# Substitutions in a nanobody against a nucleotidyltransferase domain protein

The target is a nucleotidyltransferase domain-containing protein from the Bacteroidota/Chlorobiota group.

Target sequence: MDQAAVLEIVHRYAEAIREKFEFNRLFLFGSYAKGSFHEDSDIDIAVVFSDFDNALYMQWELMRLRRDLDIRIEPHPFRERDFEVSNPLVHEILQSGLEIKAEKVQH

Starting nanobody, numbered sequentially along the chain: QVQLVESGGGVVQPGRSLRLSCAASGSISSINLIGWYRQAPGKQRELVASILIRNDTTNYADSVKGRFTISRDNSKNTMYLQMNSLKPEDTAVYYCYALTFRFTGNELIFGSKYWGQGTQVTVSS

Here is the predicted structure of the unmutated complex.
């Protein structure tokens, strides 16, 4: 899969999440963000929410939403309070990830 | 603002070919991805093919791979969908769409999604 397909997949995934949940930030990270991907690479997507009641439910919903798009999507939900550079994964996301935004900031 | 106008739809027998065109006008320098969706009666709109403007990288739905080819002509701001070996299952309204986005620092900012009016393709025996 090439970069064009990944960007379109990420856009569609972000739209699918926003139809059901409000989130603050969304990042593409890992090999696709760094350009070191291969055809079997996961599409690592971090989604930062203000909060959520149940982490297992949120993970399950994000995994369910990928089924209509691409099974290589690997979602990583975070609460805003846990999205800090002291977490090594968050440090990677902020260091080399690509933040996905919409031109108009609406939830 | 971007305007998209499709043409080339029609009624054909199975196994025949059609070529759809999509002419883009307006603020077209901001378009980064352009392509085709289709919607059959009673079904959801689905991706058919897309092309990334910066490097002409293409993406196809599995159902059309090997039969459909997307291409574009920069000098005419026109995108094409060559549809070969048409089947009754290809019957749908075909929509041209365009997606704007830009990079700024470590951010990818999606702008707007634009749709054409649609062109009917009917494949019947």
């Amino acid at each position: 899969m090439d970069q064009a397909a990944v960007l379109e997949i990420v856009h569609r995934y972000a739209e699918a999440i926003r139809e059901k949940f409000e989130f603050n930030r969304l990042f593409l990270f890992g090999s696709y963000a760094k350009g070191s991907f291969h055809e079997d690479s996961d599409i690592d997507i971090a989604v930062v929410f203000s909060d959520f009641d149940n982490a297992l439910y949120m993970q399950w919903e994000l995994m369910r939403l990928r089924r209509d798009l691409d099974i290589r999507i690997e979602p990583h939900p975070f609460r805003e309070r846990d999205f800090e550079v002291s977490n090594p994964l968050v440090h990677e996301i902020l260091q080399s990830g690509l933040e996905i935004k919409a031109e108009k900031v609406q939830h | 603002q971007v305007q998209l106008v499709e043409s080339g739809g029609g009624v054909v027998q199975p196994g025949r070919s059609l070529r759809l065109s999509c002419a883009a006008s307006g603020s077209i320098s901001s378009i980064n991805l352009i392509g085709w969706y289709r919607q059959a009666p009673g079904k959801q709109r689905e991706l058919v093919a897309s092309i990334l403007i910066r490097n002409d990288t293409t993406n196809y739905a599995d159902s059309v791979k090997g039969r459909f080819t997307i291409s574009r002509d920069n000098s005419k701001n026109t995108m094409y969908l060559q549809m070969n070996s048409l089947k009754p299952e290809d019957t749908a309204v075909y929509y041209c769409y365009a997606l704007t986005f830009r990079f700024t620092g470590n951010e990818l900012i999606f702008g707007s999604k634009y749709w054409g009016q649609g062109t009917q393709v009917t494949v019947s025996s």

All structures and effects on binding are computed predictions, not measurements.

## The binder's CDR2 and CDR3 loops

Round 1 makes Leu99Val and Leu108Gln in CDR3, and the modelled interaction gets weaker. One leucine shrinks and the other turns polar, but neither design can be placed reliably on the target, so contacts offer no explanation. The starting design remains the parent, the best design so far.

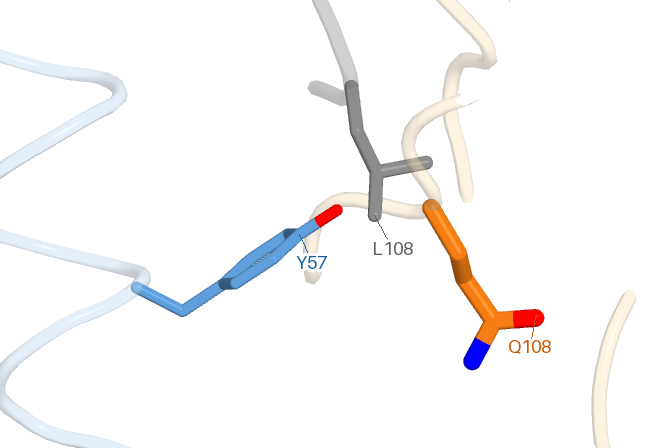
Leu108Gln near target Tyr57, with the old binder laid onto the new pose (old side chain gray, new one orange, target residues blue). These views use one predicted model apiece and draw its polar contacts as dashes; a bond that most other predictions lack is treated as absent in the text.

Round 2 makes Thr57Asn in CDR2, and the modelled interaction gets much stronger. The binder now adopts a defined pose, with its Asn57 resting against target Gln3 and hydrogen bonding to the backbone of target Gln3 and Ala4. These residues begin a helix, where backbone NH groups lack partners, so the asparagine amide plausibly caps it. This variant becomes the parent.

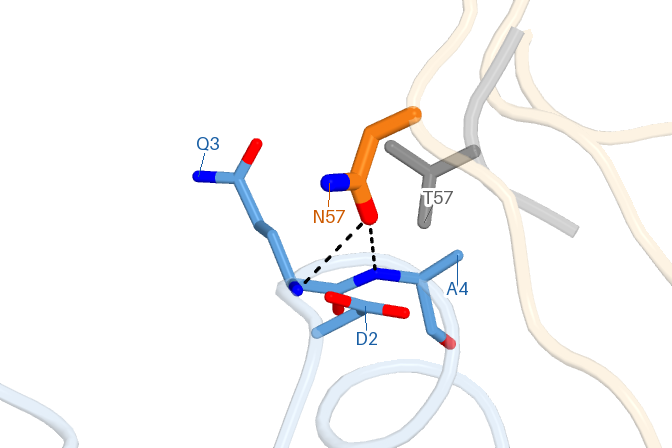
Thr57Asn with target Asp2, Gln3 and Ala4.

With Asn55Ser in CDR2 and Arg102Ser in CDR3, round 3 gives a much weaker modelled interaction. In the parent, Asn55 hydrogen bonds to target Gln3 and Arg102 forms a salt bridge with target Glu103; the variant has no dependable pose. Serine, short and uncharged, may replace neither contact, though the effects cannot be separated.

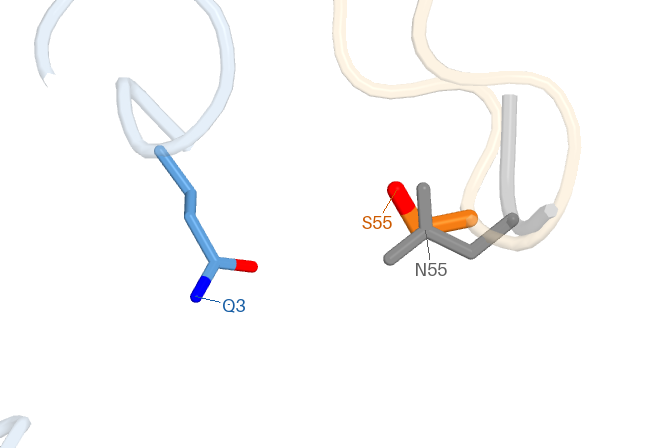
Asn55Ser with target Gln3.

Round 4 pairs Asn57Ile with Asn106Arg in CDR3, weakening the modelled interaction. Binder Arg106 keeps the backbone bond to target Glu99 and adds hydrogen bonds to the backbone of target Gln95, Ser96 and Gly97. Binder Ile57, however, merely lies against target Asp2, and binder Leu33, Leu52 and Asn55 lose helix contacts. Losing the apparent helix cap probably outweighs the gains.

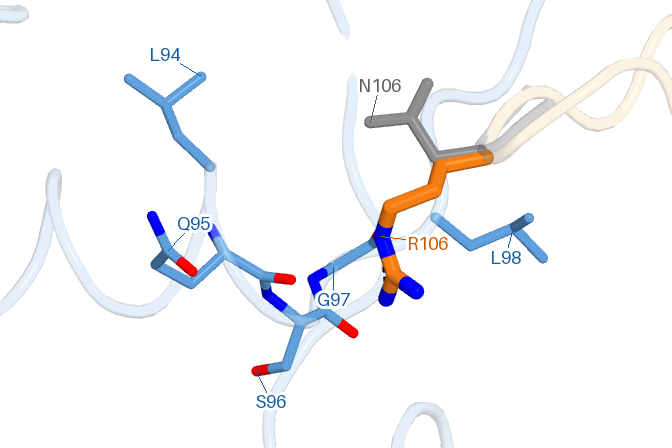
Asn106Arg with target Leu94 through Leu98.

## CDR3 at the target's helix and strand

In round 5, Phe103Trp and Phe110Ser leave the modelled interaction far weaker. The parent's Phe103 contacts target Leu98, while its Phe110 sits against target His11 and Ile100 and pairs through its backbone with target Lys101 and Glu103. The variant's placement is uncertain, which could reflect the enlarged ring, the missing ring or both.

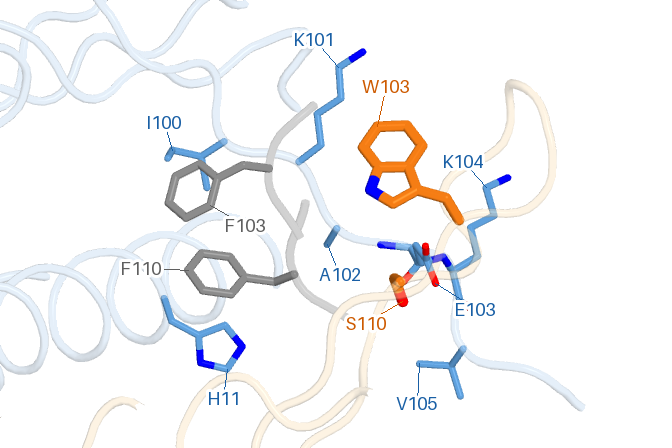
Phe110Ser and Phe103Trp laid onto the parent's pose, with target His11 and Ile100 through Val105.

Tyr97Met, at the base of CDR3, weakens the modelled interaction in round 6. The tyrosine lies against target Glu8 and hydrogen bonds to it, whereas methionine, lacking the ring and hydroxyl, makes no lasting contact. Binder Asn59 also leaves target Ala4. Framework Tyr37 picks up a hydrogen bond to target Glu8, apparently too little to compensate.

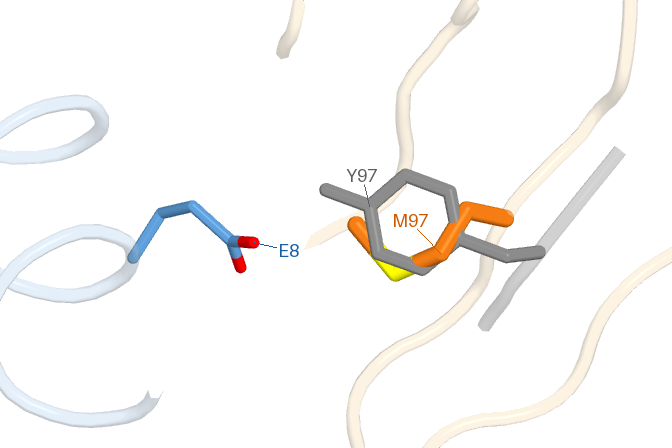
Tyr97Met with target Glu8.

Round 7 tests Phe110Thr alone, and the modelled interaction becomes much weaker. No reliable pose remains. Threonine is probably too small and polar to bridge His11 on the target's helix and Ile100 on its strand, as the phenyl ring does.

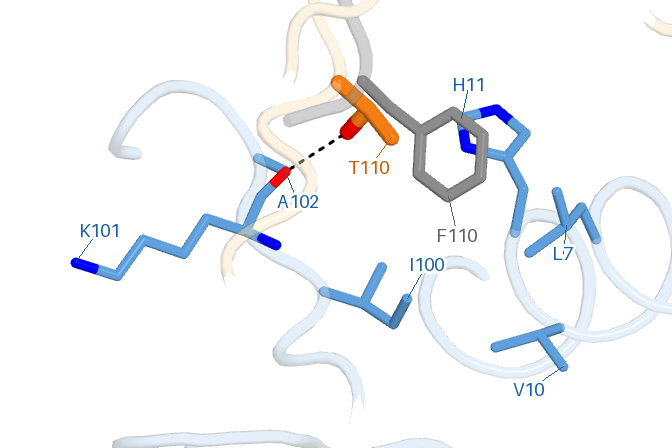
Phe110Thr with target Leu7, Val10, His11 and Ile100 through Ala102.

Round 8 combines Asn106His and Ser112Pro, and the modelled interaction becomes stronger. Binder His106 retains the backbone bond to target Glu99, and binder Pro112 grazes target Glu103, where serine had no persistent contact. Such small differences explain little, although proline may stiffen the loop. Both substitutions pass into the parent.

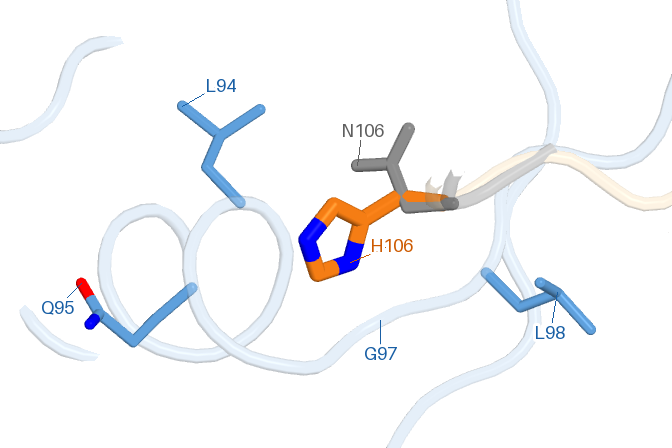
Asn106His with target Leu94, Gln95, Gly97 and Leu98.

## The loops around the N-terminal helix

Asn55Asp and Leu99Ile produce a weaker modelled interaction in round 9. Binder Ile99 still packs against target His11, but Asp55 gives up the hydrogen bond to target Gln3, and binder Asn57 loses its bond to that residue's backbone. Replacing an amide with a carboxylate may disturb the helix cap, though the isoleucine could also contribute.

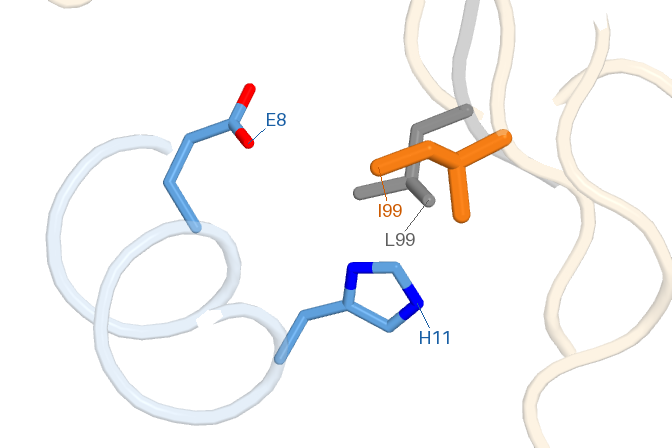
Leu99Ile with target Glu8 and His11.

Round 10 brings Asn59Ile in CDR2 and Phe103Ser in CDR3, and the modelled interaction weakens sharply. The parent sets Asn59 against target Ala4 and Ala5, and Phe103 against target Leu98; the variant cannot be positioned with confidence. Serine would remove hydrophobic cover from the leucine, and branched isoleucine may fit poorly beside the helix.

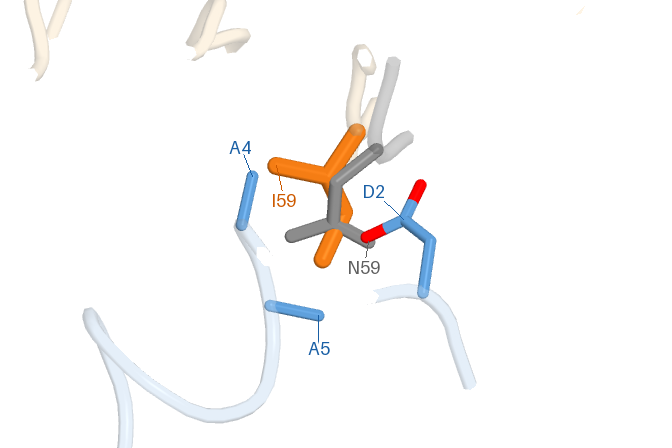
Asn59Ile with target Asp2, Ala4 and Ala5.

After Phe101Leu in CDR3, in round 11, the modelled interaction is weaker. Phenylalanine packs against target Leu7, which the smaller leucine scarcely reaches, and binder Phe103 loses its packing with target Leu98. Hydrophobicity alone seems insufficient here, since the ring may both fill space and support its neighbour.

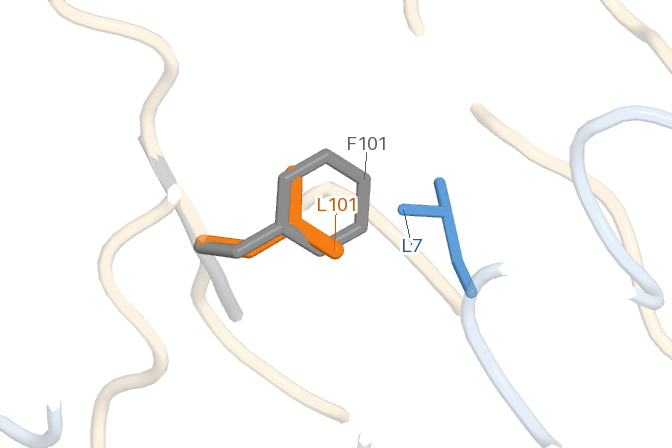
Phe101Leu with target Leu7.

Asn32Gly in CDR1 and Arg54Ser in CDR2 strengthen the modelled interaction in round 12. Neither position touches the target consistently before or after, so contacts do not explain the gain. An indirect effect on loop shape or charge is possible. Both substitutions are carried forward.

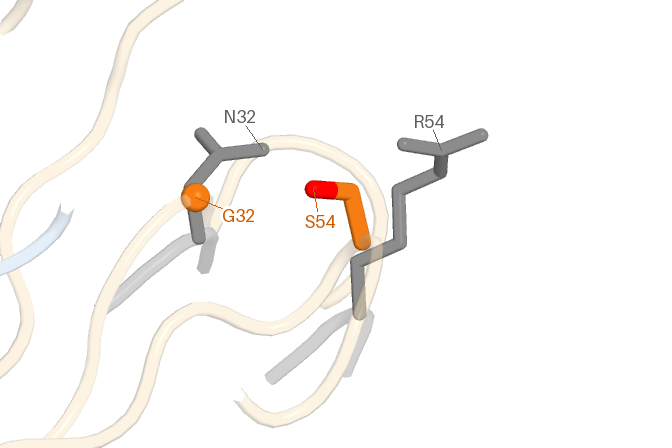
Arg54Ser and Asn32Gly, with no target residue close enough to draw.

Round 13 joins Leu99Ile with Phe103Leu, and the modelled interaction gets weaker. The parent's packing against target His11 and Leu98 loosens: binder Ile99 only brushes target Glu8 and His11, and binder Leu103 hardly meets target Leu98. Both replacements are hydrophobic, suggesting that shape and reach matter at one or both sites.

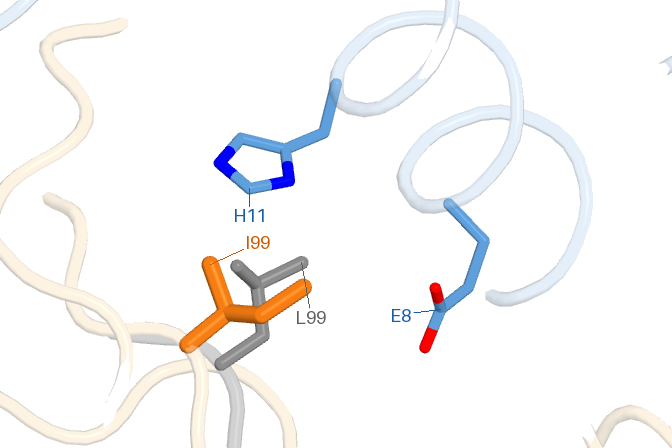
Leu99Ile beside target Glu8 and His11.

## Along the target's strand

With His106Tyr and Leu108His in round 14, the modelled interaction gets far weaker. The parent's His106 pairs through its backbone with target Glu99, and its Leu108 does so with target Glu99 and Lys101 while covering target Leu98 and Ile100. The variant lacks a trustworthy pose. Polar histidine may suit that hydrophobic patch poorly, but the tyrosine's share is unknown.

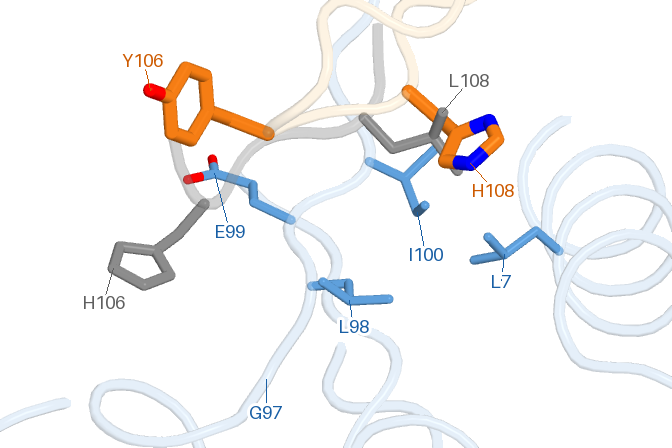
Leu108His and His106Tyr with target Leu7 and Gly97 through Ile100.

Round 15 introduces Phe103Tyr and Phe110Leu, greatly weakening the modelled interaction. The contacts do not account for this. Binder Leu110 keeps the phenylalanine's partners, Tyr103 meets target Leu7 as well as Leu98, and binder Ile109 gains packing against target Lys101. Leucine may fill its site less fully, or the tyrosine hydroxyl may be costly to bury.

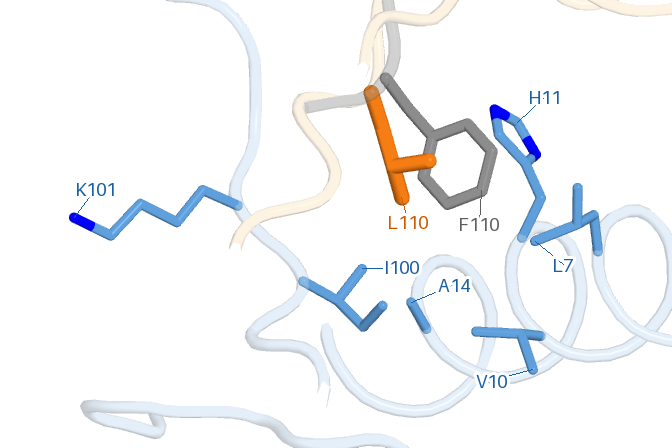
Phe110Leu with target Leu7, Val10, His11, Ala14, Ile100 and Lys101.

Leu108Tyr, in round 16, leaves the modelled interaction essentially unchanged. Tyrosine preserves the leucine's packing and backbone bonds and also reaches target Leu7, while binder Glu107 and Ile109 gain packing along the strand. Binder Phe101, however, loses target Leu7, and binder Arg102 loses its salt bridge. Gains and losses appear to cancel, and the parent keeps leucine.

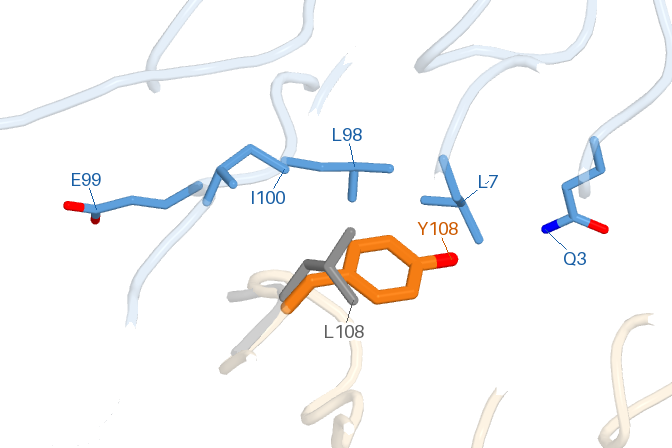
Leu108Tyr with target Gln3, Leu7 and Leu98 through Ile100.

Round 17 makes Asn57Lys and Phe110Lys, and the modelled interaction is much weaker. The variant has no well-defined placement. Lysine cannot accept backbone hydrogen bonds as asparagine can, and its charge probably suits the site between target His11 and Ile100 poorly. Either substitution could be responsible.

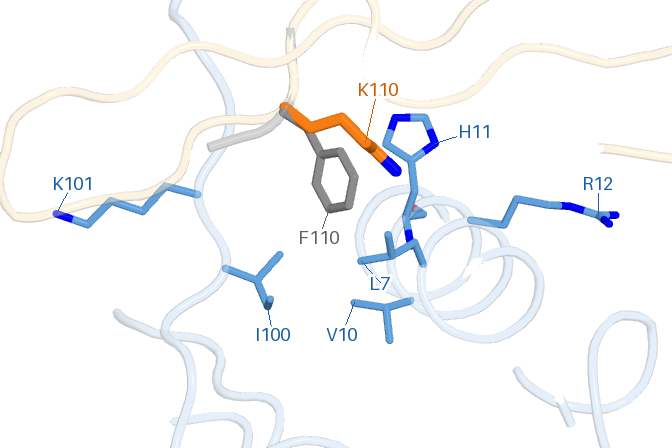
Phe110Lys laid onto the parent's pose, with target Leu7, Val10 through Arg12, Ile100 and Lys101.

## The whole interface

The best design is the round 12 variant, carrying Asn32Gly, Arg54Ser, Thr57Asn, Asn106His and Ser112Pro. Its modelled interaction is much stronger than the starting design's, and its interface is predicted with moderate confidence.

Final sequence: QVQLVESGGGVVQPGRSLRLSCAASGSISSIGLIGWYRQAPGKQRELVASILISNDNTNYADSVKGRFTISRDNSKNTMYLQMNSLKPEDTAVYYCYALTFRFTGHELIFGPKYWGQGTQVTVSS

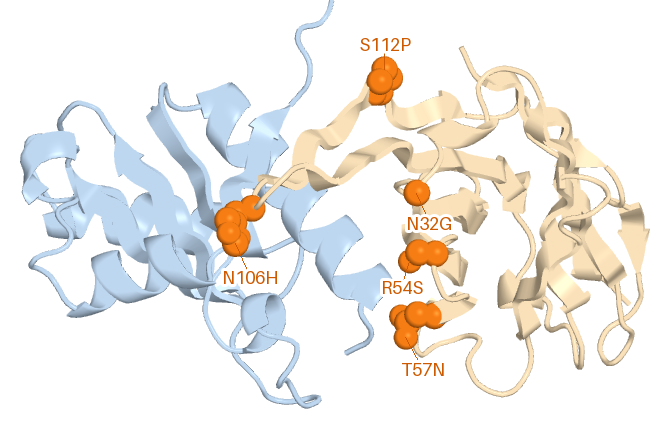
The final complex, with the target pale blue, the binder pale orange and side chains that differ from the start as orange spheres.

At the start of the target's helix, the predictions favor neutral amides: binder Asn57 for the exposed backbone and, less certainly, binder Asn55 for target Gln3. Further along, they favor tyrosine over methionine at binder position 97, near target Glu8, and tentatively leucine at 99, against target His11.

Along the target's strand, they favor backbone pairing through binder positions 106, 108 and 110, with large hydrophobic side chains covering target Leu7, His11, Leu98 and Ile100. That means phenylalanine at binder positions 101 and 110, probably also at 103, and leucine or tyrosine at 108. They disfavor giving up the amide at 57, shrinking the ring at 101, or putting a small or polar residue at 110, and extra contacts alone do not ensure stronger predicted binding.